# Mutations in a minibinder against a dodecin family protein

The target is a dodecin family protein from Natrialbaceae.

Target sequence: MTAVKVIRVMGTSEESWEDAAHEAFREASQSVDDISGIRVENWTANVEDDEIVQYKATTEITFPVEH

Starting binder sequence: DEEASSKNSTGLQFYMDEDTLYIQIGGLSKKFAKRAIKEFFRSMKKFLADNGFDFDDDVLDDIAEEAISAIDSGDAKNFEIWWDKNNKLRIRKR

Computed backbone of the complex, before any changes:
Amino acid sequence: MTAVKVIRVMGTSEESWEDAAHEAFREASQSVDDISGIRVENWTANVEDDEIVQYKATTEITFPVEH
Amino acid sequence: DEEASSKNSTGLQFYMDEDTLYIQIGGLSKKFAKRAIKEFFRSMKKFLADNGFDFDDDVLDDIAEEAISAIDSGDAKNFEIWWDKNNKLRIRKR
């Protein structure tokens, strides 16, 4: 029986949503080994004058915890 | 809750709740909203491919076109997109 923990990491980018998601994943990888699941919870953007000025992605990173 | 007050509630949000993708668009021109939907699905395809997930390009394209058409006609600004039990993407307008 395996317990699972979830952490939430937000990445940002001035280039694209996929880059924002990769940023979040890269940050999580620095903190967590053995990632077993990744789910993007949301993508958002700051918009000014019909232009996206910042892309944002919030991810849920899942990993097993055993005793 | 405090994080909800800083959430981007103006303009553009795509979020996942379980297996459902929600799309919310407000305060944007139709032209920009359609471009943003196209850009989002392009980014999603790239993200999925980069991370080794399987997906059906035609299904994603069909969903994107349906969302764009609804925005263009003014019928919807909120959408739910999910994987059904046959691993097909579905869309429901709100």

All structures and binding effects described here come from computation, and none has been measured.

## L12V/F14A/D17E/F40S

Relative to the starting design, the first reference, L12V/F14A/D17E/F40S is computed to be unfavorable. Binder Leu12, Phe14 and Phe40 all lie against target Trp17, and both phenylalanines also meet target Trp43. Shrinking all three probably hollows out this hydrophobic cluster, and the variant cannot be placed reliably on the target.

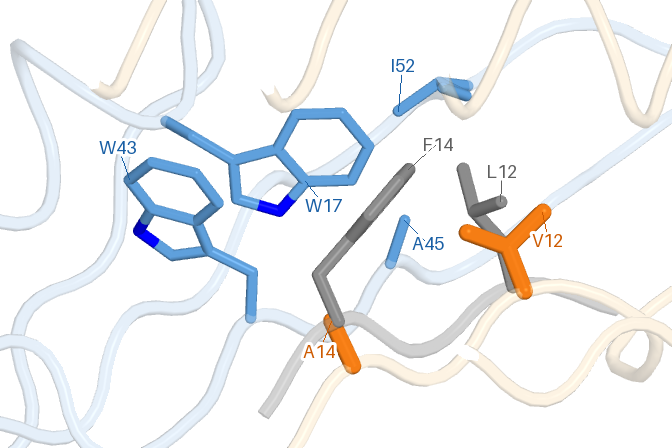
F14A and L12V near target Trp17 and Trp43, with old side chains gray, new ones orange and target residues blue. These views use one predicted model apiece and draw its polar contacts as dashes; the discussion ignores those that don't recur across predictions.

## E39D/F40L

Computed binding goes down with E39D/F40L. Binder Glu39 rests on target Trp17 and Tyr55 and hydrogen-bonds to the tyrosine. No dependable complex emerges, but aspartate may be too short for that bond, and leucine may cover the target tryptophans less fully than binder Phe40.

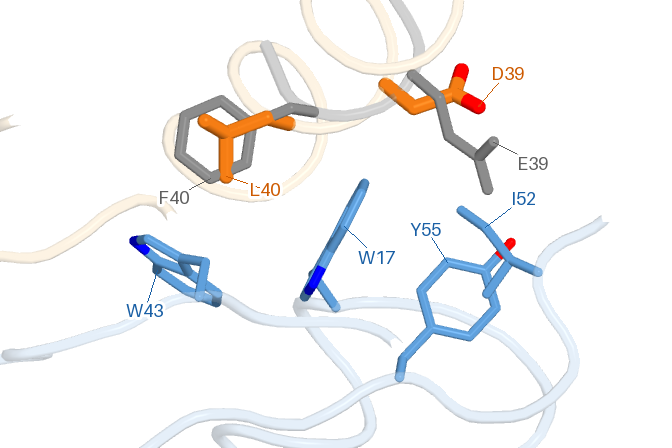
E39D and F40L beside target Trp17, Trp43 and Tyr55.

## Y15N/F32I/F40Y/S43K

Y15N/F32I/F40Y/S43K is predicted to diminish binding. In the reference, binder Tyr15 meets target Asn42, binder Phe32 covers target Val47 and Asp50 through Ile52, and binder Ser43 hydrogen-bonds to target Glu18. Burying a new hydroxyl at binder position 40 could be costly, although the variant's uncertain placement leaves the cause open.

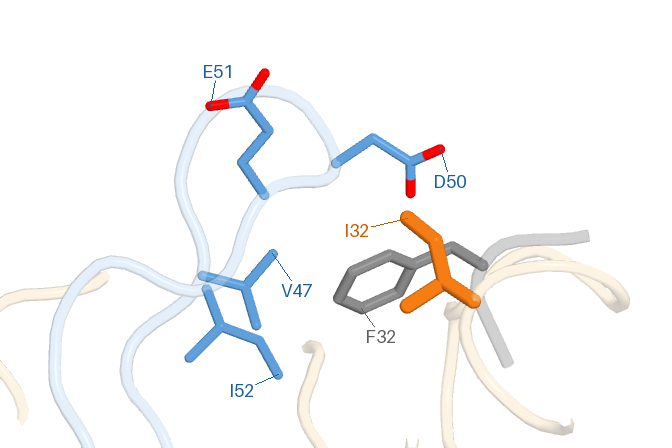
F32I with target Val47, Asp50, Glu51 and Ile52.

## N8Y/L21Y/S29K/S43R

N8Y/L21Y/S29K/S43R is expected to reduce affinity. Binder Ser29 and Ser43 hydrogen-bond to target Asp50 and Glu18, respectively. Basic replacements could in principle pair with these acids, yet no convincing binding mode appears, perhaps because long side chains fit poorly where serines sit.

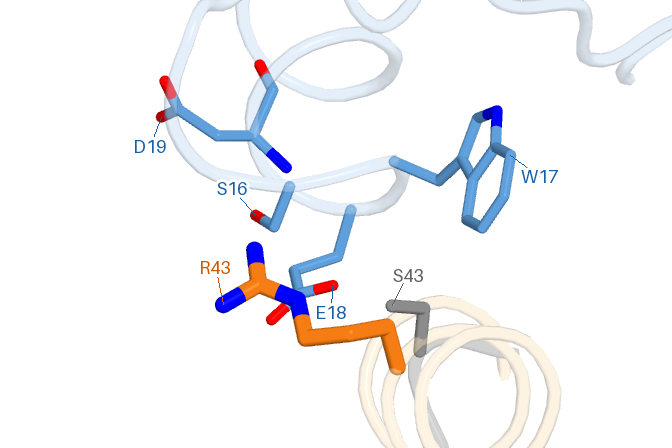
S43R, overlaid on the earlier design's pose, near target Trp17, Glu18 and Asp19.

## Q13L/M16A/E39D/F40L

With Q13L/M16A/E39D/F40L, computed binding goes down. On the binder's first strand, Gln13 touches target Thr44 and Met16 shares a backbone hydrogen bond with target Glu41. The new contacts are unresolved, but E39D/F40L is already unfavorable alone and may suffice to explain the result.

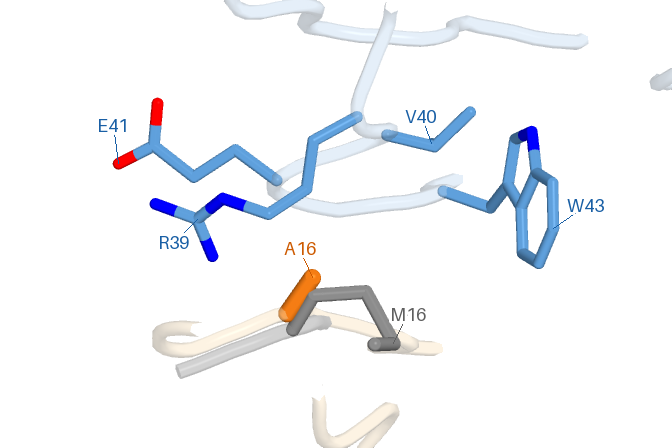
M16A near target Val40, Glu41 and Trp43.

## L12I/F47W

L12I/F47W is predicted to boost binding and becomes the reference. Phe47, on the binder's first helix, touches target Ala21 and Val40; tryptophan keeps both and adds target Glu18, His22, Ile38 and Trp43. Binder Ile12 still meets target Trp17. Elsewhere, binder Asp50 gains a hydrogen bond to target His22, while binder Leu28 leaves target Val47. The larger ring plausibly buries more surface, though neither mutation is tested alone.

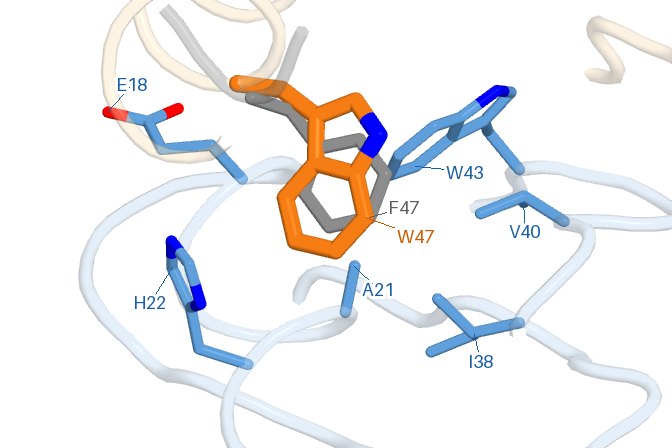
F47W among target Glu18, Ala21, His22, Ile38, Val40 and Trp43.

## Q13L/F14M/F32Y/S43K

Q13L/F14M/F32Y/S43K is computed to be strongly unfavorable. Binder Phe14 gives up the ring that contacts both target tryptophans, and binder Ser43 loses the hydroxyl suited to target Glu18. Flexible methionine may be a poor substitute for a flat ring, but there is no trustworthy structure to confirm this.

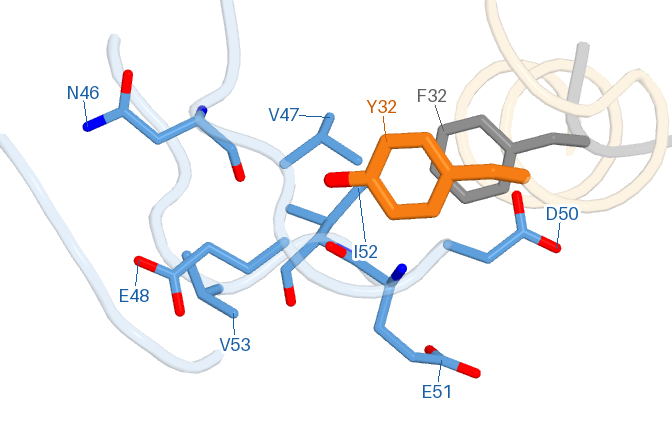
F32Y, superimposed on the earlier design's pose, near target Val47, Asp50, Glu51 and Ile52.

## E2D/M44Q

Computed binding drops sharply with E2D/M44Q. Binder Glu2 has no persistent partner on the target, and binder Met44 only grazes target Trp43. These sparse contacts do not explain the loss, and the variant's position is uncertain.

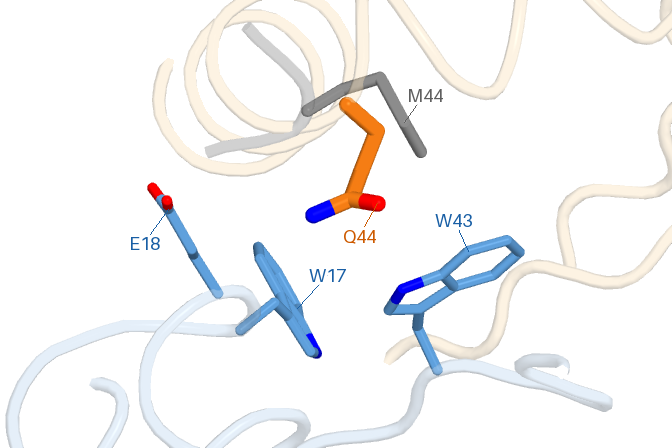
M44Q beside target Trp17, Glu18 and Trp43.

## I12G/Q13E/F14M/S43V

I12G/Q13E/F14M/S43V is expected to reduce affinity greatly. Binder Ile12 and Phe14 both contact target Trp17, and valine cannot reproduce a serine hydroxyl's bond to target Glu18. Glycine may also loosen the binder strand, while glutamate adds negative charge against an acidic target. No reliable complex is obtained.

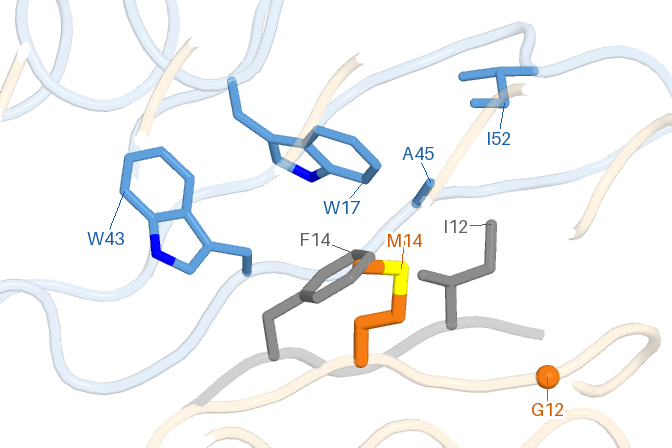
F14M and I12G near target Trp17, Trp43 and Ala45.

## G11A/Q13N/S29T/F32A

Computed binding goes up substantially with G11A/Q13N/S29T/F32A, which is carried forward. Binder Asn13 keeps the contact with target Thr44 and adds a hydrogen bond to target Asn42. Where binder Ser29 only brushes target Asp50 in the reference, threonine nestles against it and forms hydrogen bonds.

Binder Ala32 retains only the target Asp50 contact, while binder Ile12 gains target Ala45 and Val47, and binder Leu28 regains that valine. Removing the bulky ring may let its neighbors settle closer, although the mutations share the credit.

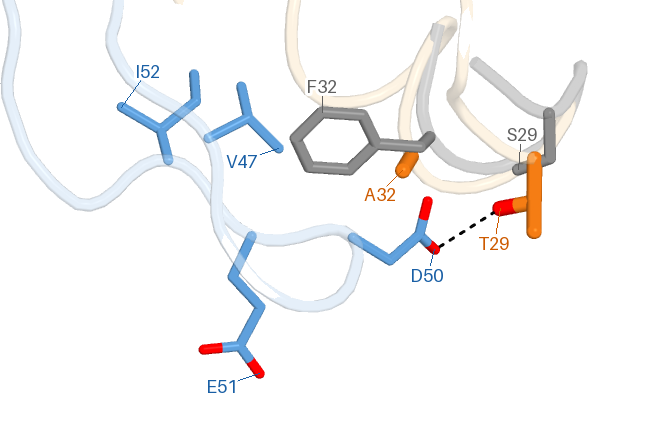
F32A and S29T with target Val47, Asp50 and Ile52.

## N13V/A36N

N13V/A36N is predicted to diminish binding severely. Valine lacks the amide with which binder Asn13 can bond to target Asn42. Binder Ala36 lightly touches target Trp17 and Ile52, so asparagine may crowd a nonpolar space. Without a credible pose, either explanation remains possible.

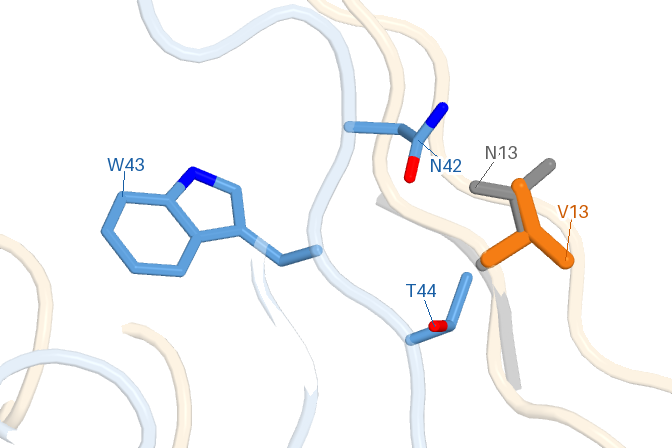
N13V alongside target Asn42, Trp43 and Thr44.

## L28Y/R35K/E39L/F40L

L28Y/R35K/E39L/F40L is computed to be highly unfavorable. Binder Leu28 sits against target Val47 and Asp50, where tyrosine may be too large. The new leucines offer neither binder Glu39's hydrogen bond to target Tyr55 nor binder Phe40's aromatic face. The variant's own contacts cannot be assigned.

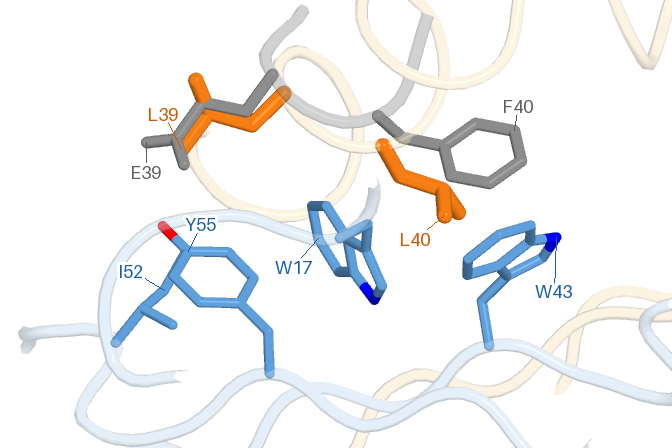
E39L and F40L near target Trp17, Trp43 and Tyr55.

## E2D/T10P/M44Q/I68G

E2D/T10P/M44Q/I68G is expected to enhance affinity and becomes the reference. Binder Thr10 has no stable contact, whereas proline lies against target Val47 and forms a backbone hydrogen bond with it. Binder Ile12 gains a backbone bond to target Ala45 but loses packing against target Trp17, Val47 and Ile52. Binder Asn13 now bonds to target Thr44, and binder Gln44 meets target Trp43 more fully than methionine does.

Proline may stiffen the loop and extend pairing with the target strand. Since E2D/M44Q is strongly unfavorable in an earlier reference, its effect appears to depend on the surrounding sequence.

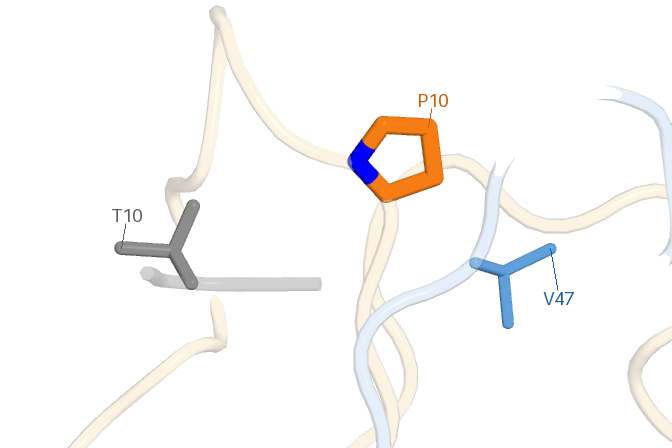
T10P beside target Val47, with the old binder overlaid on the new pose.

## N13A/E39D

For N13A/E39D, computed binding goes down. Binder Ala13 loses the hydrogen bond to target Thr44 and only skims that strand. Binder Asp39 bonds to target Trp17 but gives up glutamate's packing and its bond to target Tyr55. Both replacements seem too short to preserve the original contacts.

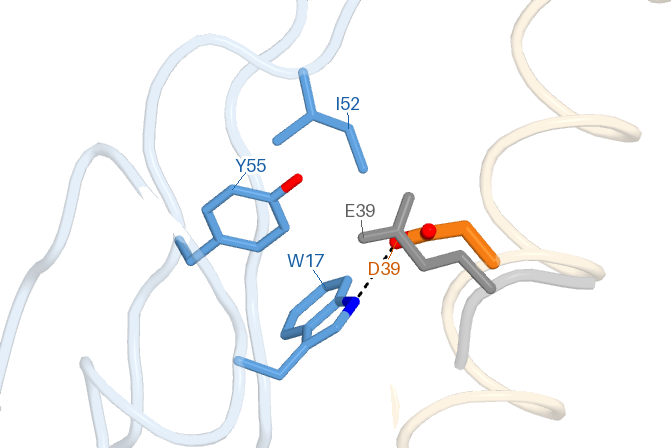
E39D with target Trp17, Ile52 and Tyr55.

## Y15F/L28F/K31Q/R35Q

Y15F/L28F/K31Q/R35Q is predicted to diminish binding markedly. Binder Phe15 and Phe28 preserve contacts with target Asn42 and Val47, respectively. However, binder Arg35's hydrogen bond to the backbone of target Asp50 disappears, as do binder Lys31's light contact with that residue and binder Pro10's bond to target Val47. Removing positive charges beside an acidic loop may contribute.

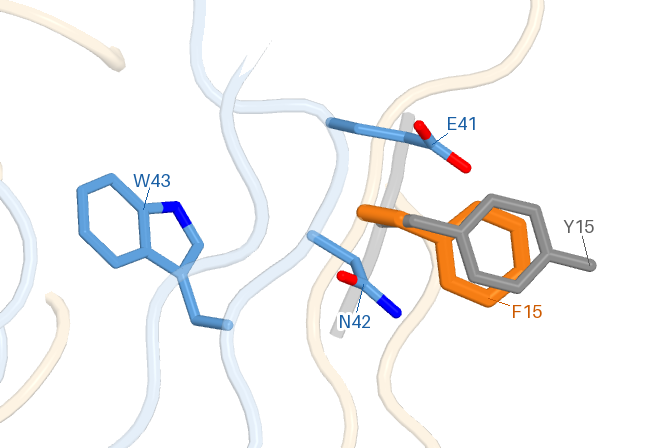
Y15F near target Glu41, Asn42 and Trp43.

## F14Q/A36E/E39I/Q44H

Computed binding falls steeply with F14Q/A36E/E39I/Q44H. All four binder positions border target Trp17 or Trp43 in the reference. The variant has no well-defined pose, but losing a ring, introducing a charge at position 36 and removing the hydrogen-bond partner of target Tyr55 probably disrupt this patch.

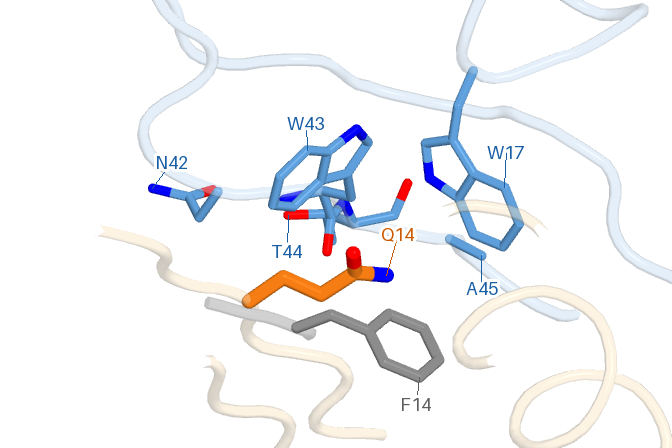
F14Q, placed on the earlier design's pose, near target Trp17 and Trp43.

## I12A/N13D/F14Y/Q44V

I12A/N13D/F14Y/Q44V is expected to reduce affinity considerably. Binder residues 12 to 14 run along target Asn42 through Ala45, and binder Gln44 adjoins target Trp43. Less nonpolar bulk, a new charge and an added hydroxyl could each disturb this pairing, though the modelled complex is too uncertain to tell.

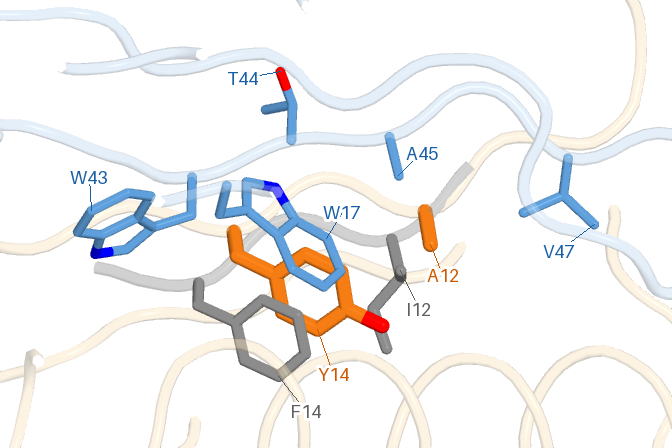
F14Y and I12A beside target Trp17, Trp43 and Ala45.

## Y15F/G27K/S69D/K85S

Y15F/G27K/S69D/K85S is computed to be very unfavorable. Binder Phe15 still touches target Asn42, and the other mutated positions make no lasting target contact before or after. Nevertheless, binder Pro10 and Asn13 lose their hydrogen bonds to target Val47 and Thr44, with the asparagine bonding to target Asn42 instead. The same shift accompanies the other Y15F variant, which suggests a role for the tyrosine without isolating it.

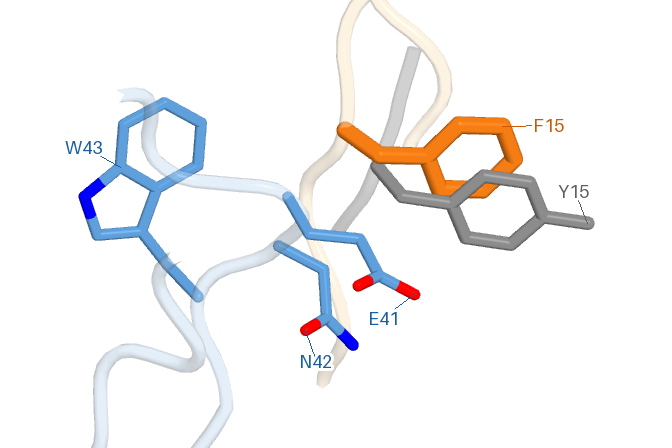
Y15F with target Glu41, Asn42 and Trp43.

## The resulting design and the target's preferences

The best design combines L12I/F47W, G11A/Q13N/S29T/F32A and E2D/T10P/M44Q/I68G, and its computed binding is far better than that of the starting design.

Final binder sequence: DDEASSKNSPAINFYMDEDTLYIQIGGLTKKAAKRAIKEFFRSQKKWLADNGFDFDDDVLDDIAEEAGSAIDSGDAKNFEIWWDKNNKLRIRKR

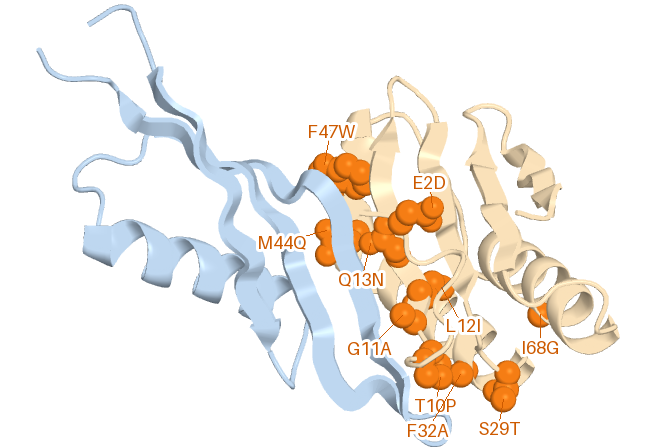
The final complex, with the target pale blue, the binder pale orange and side chains that differ from the start as orange spheres.

The predictions favor a binder that pairs with the target's strand through backbone hydrogen bonds, from binder Pro10, Ile12 and Phe14 to target Val47, Ala45 and Trp43. Alongside these, they favor a short amide at binder position 13 and tyrosine at 15. Target Trp17 and Trp43 are best served by phenylalanines at binder positions 14 and 40, supported by tryptophan at 47 and a glutamate at 39 long enough to reach target Tyr55. Around target Val47 and Asp50, the preferred binder combination is Leu28, Thr29, a small Ala32 and a basic Arg35.

The predictions disfavor variants that replace binder Phe14 or Phe40, shorten or neutralize Glu39, or put larger side chains in place of Ala36 or Ser43. Because every variant carries several mutations, these preferences are firmer for combinations than for any single residue.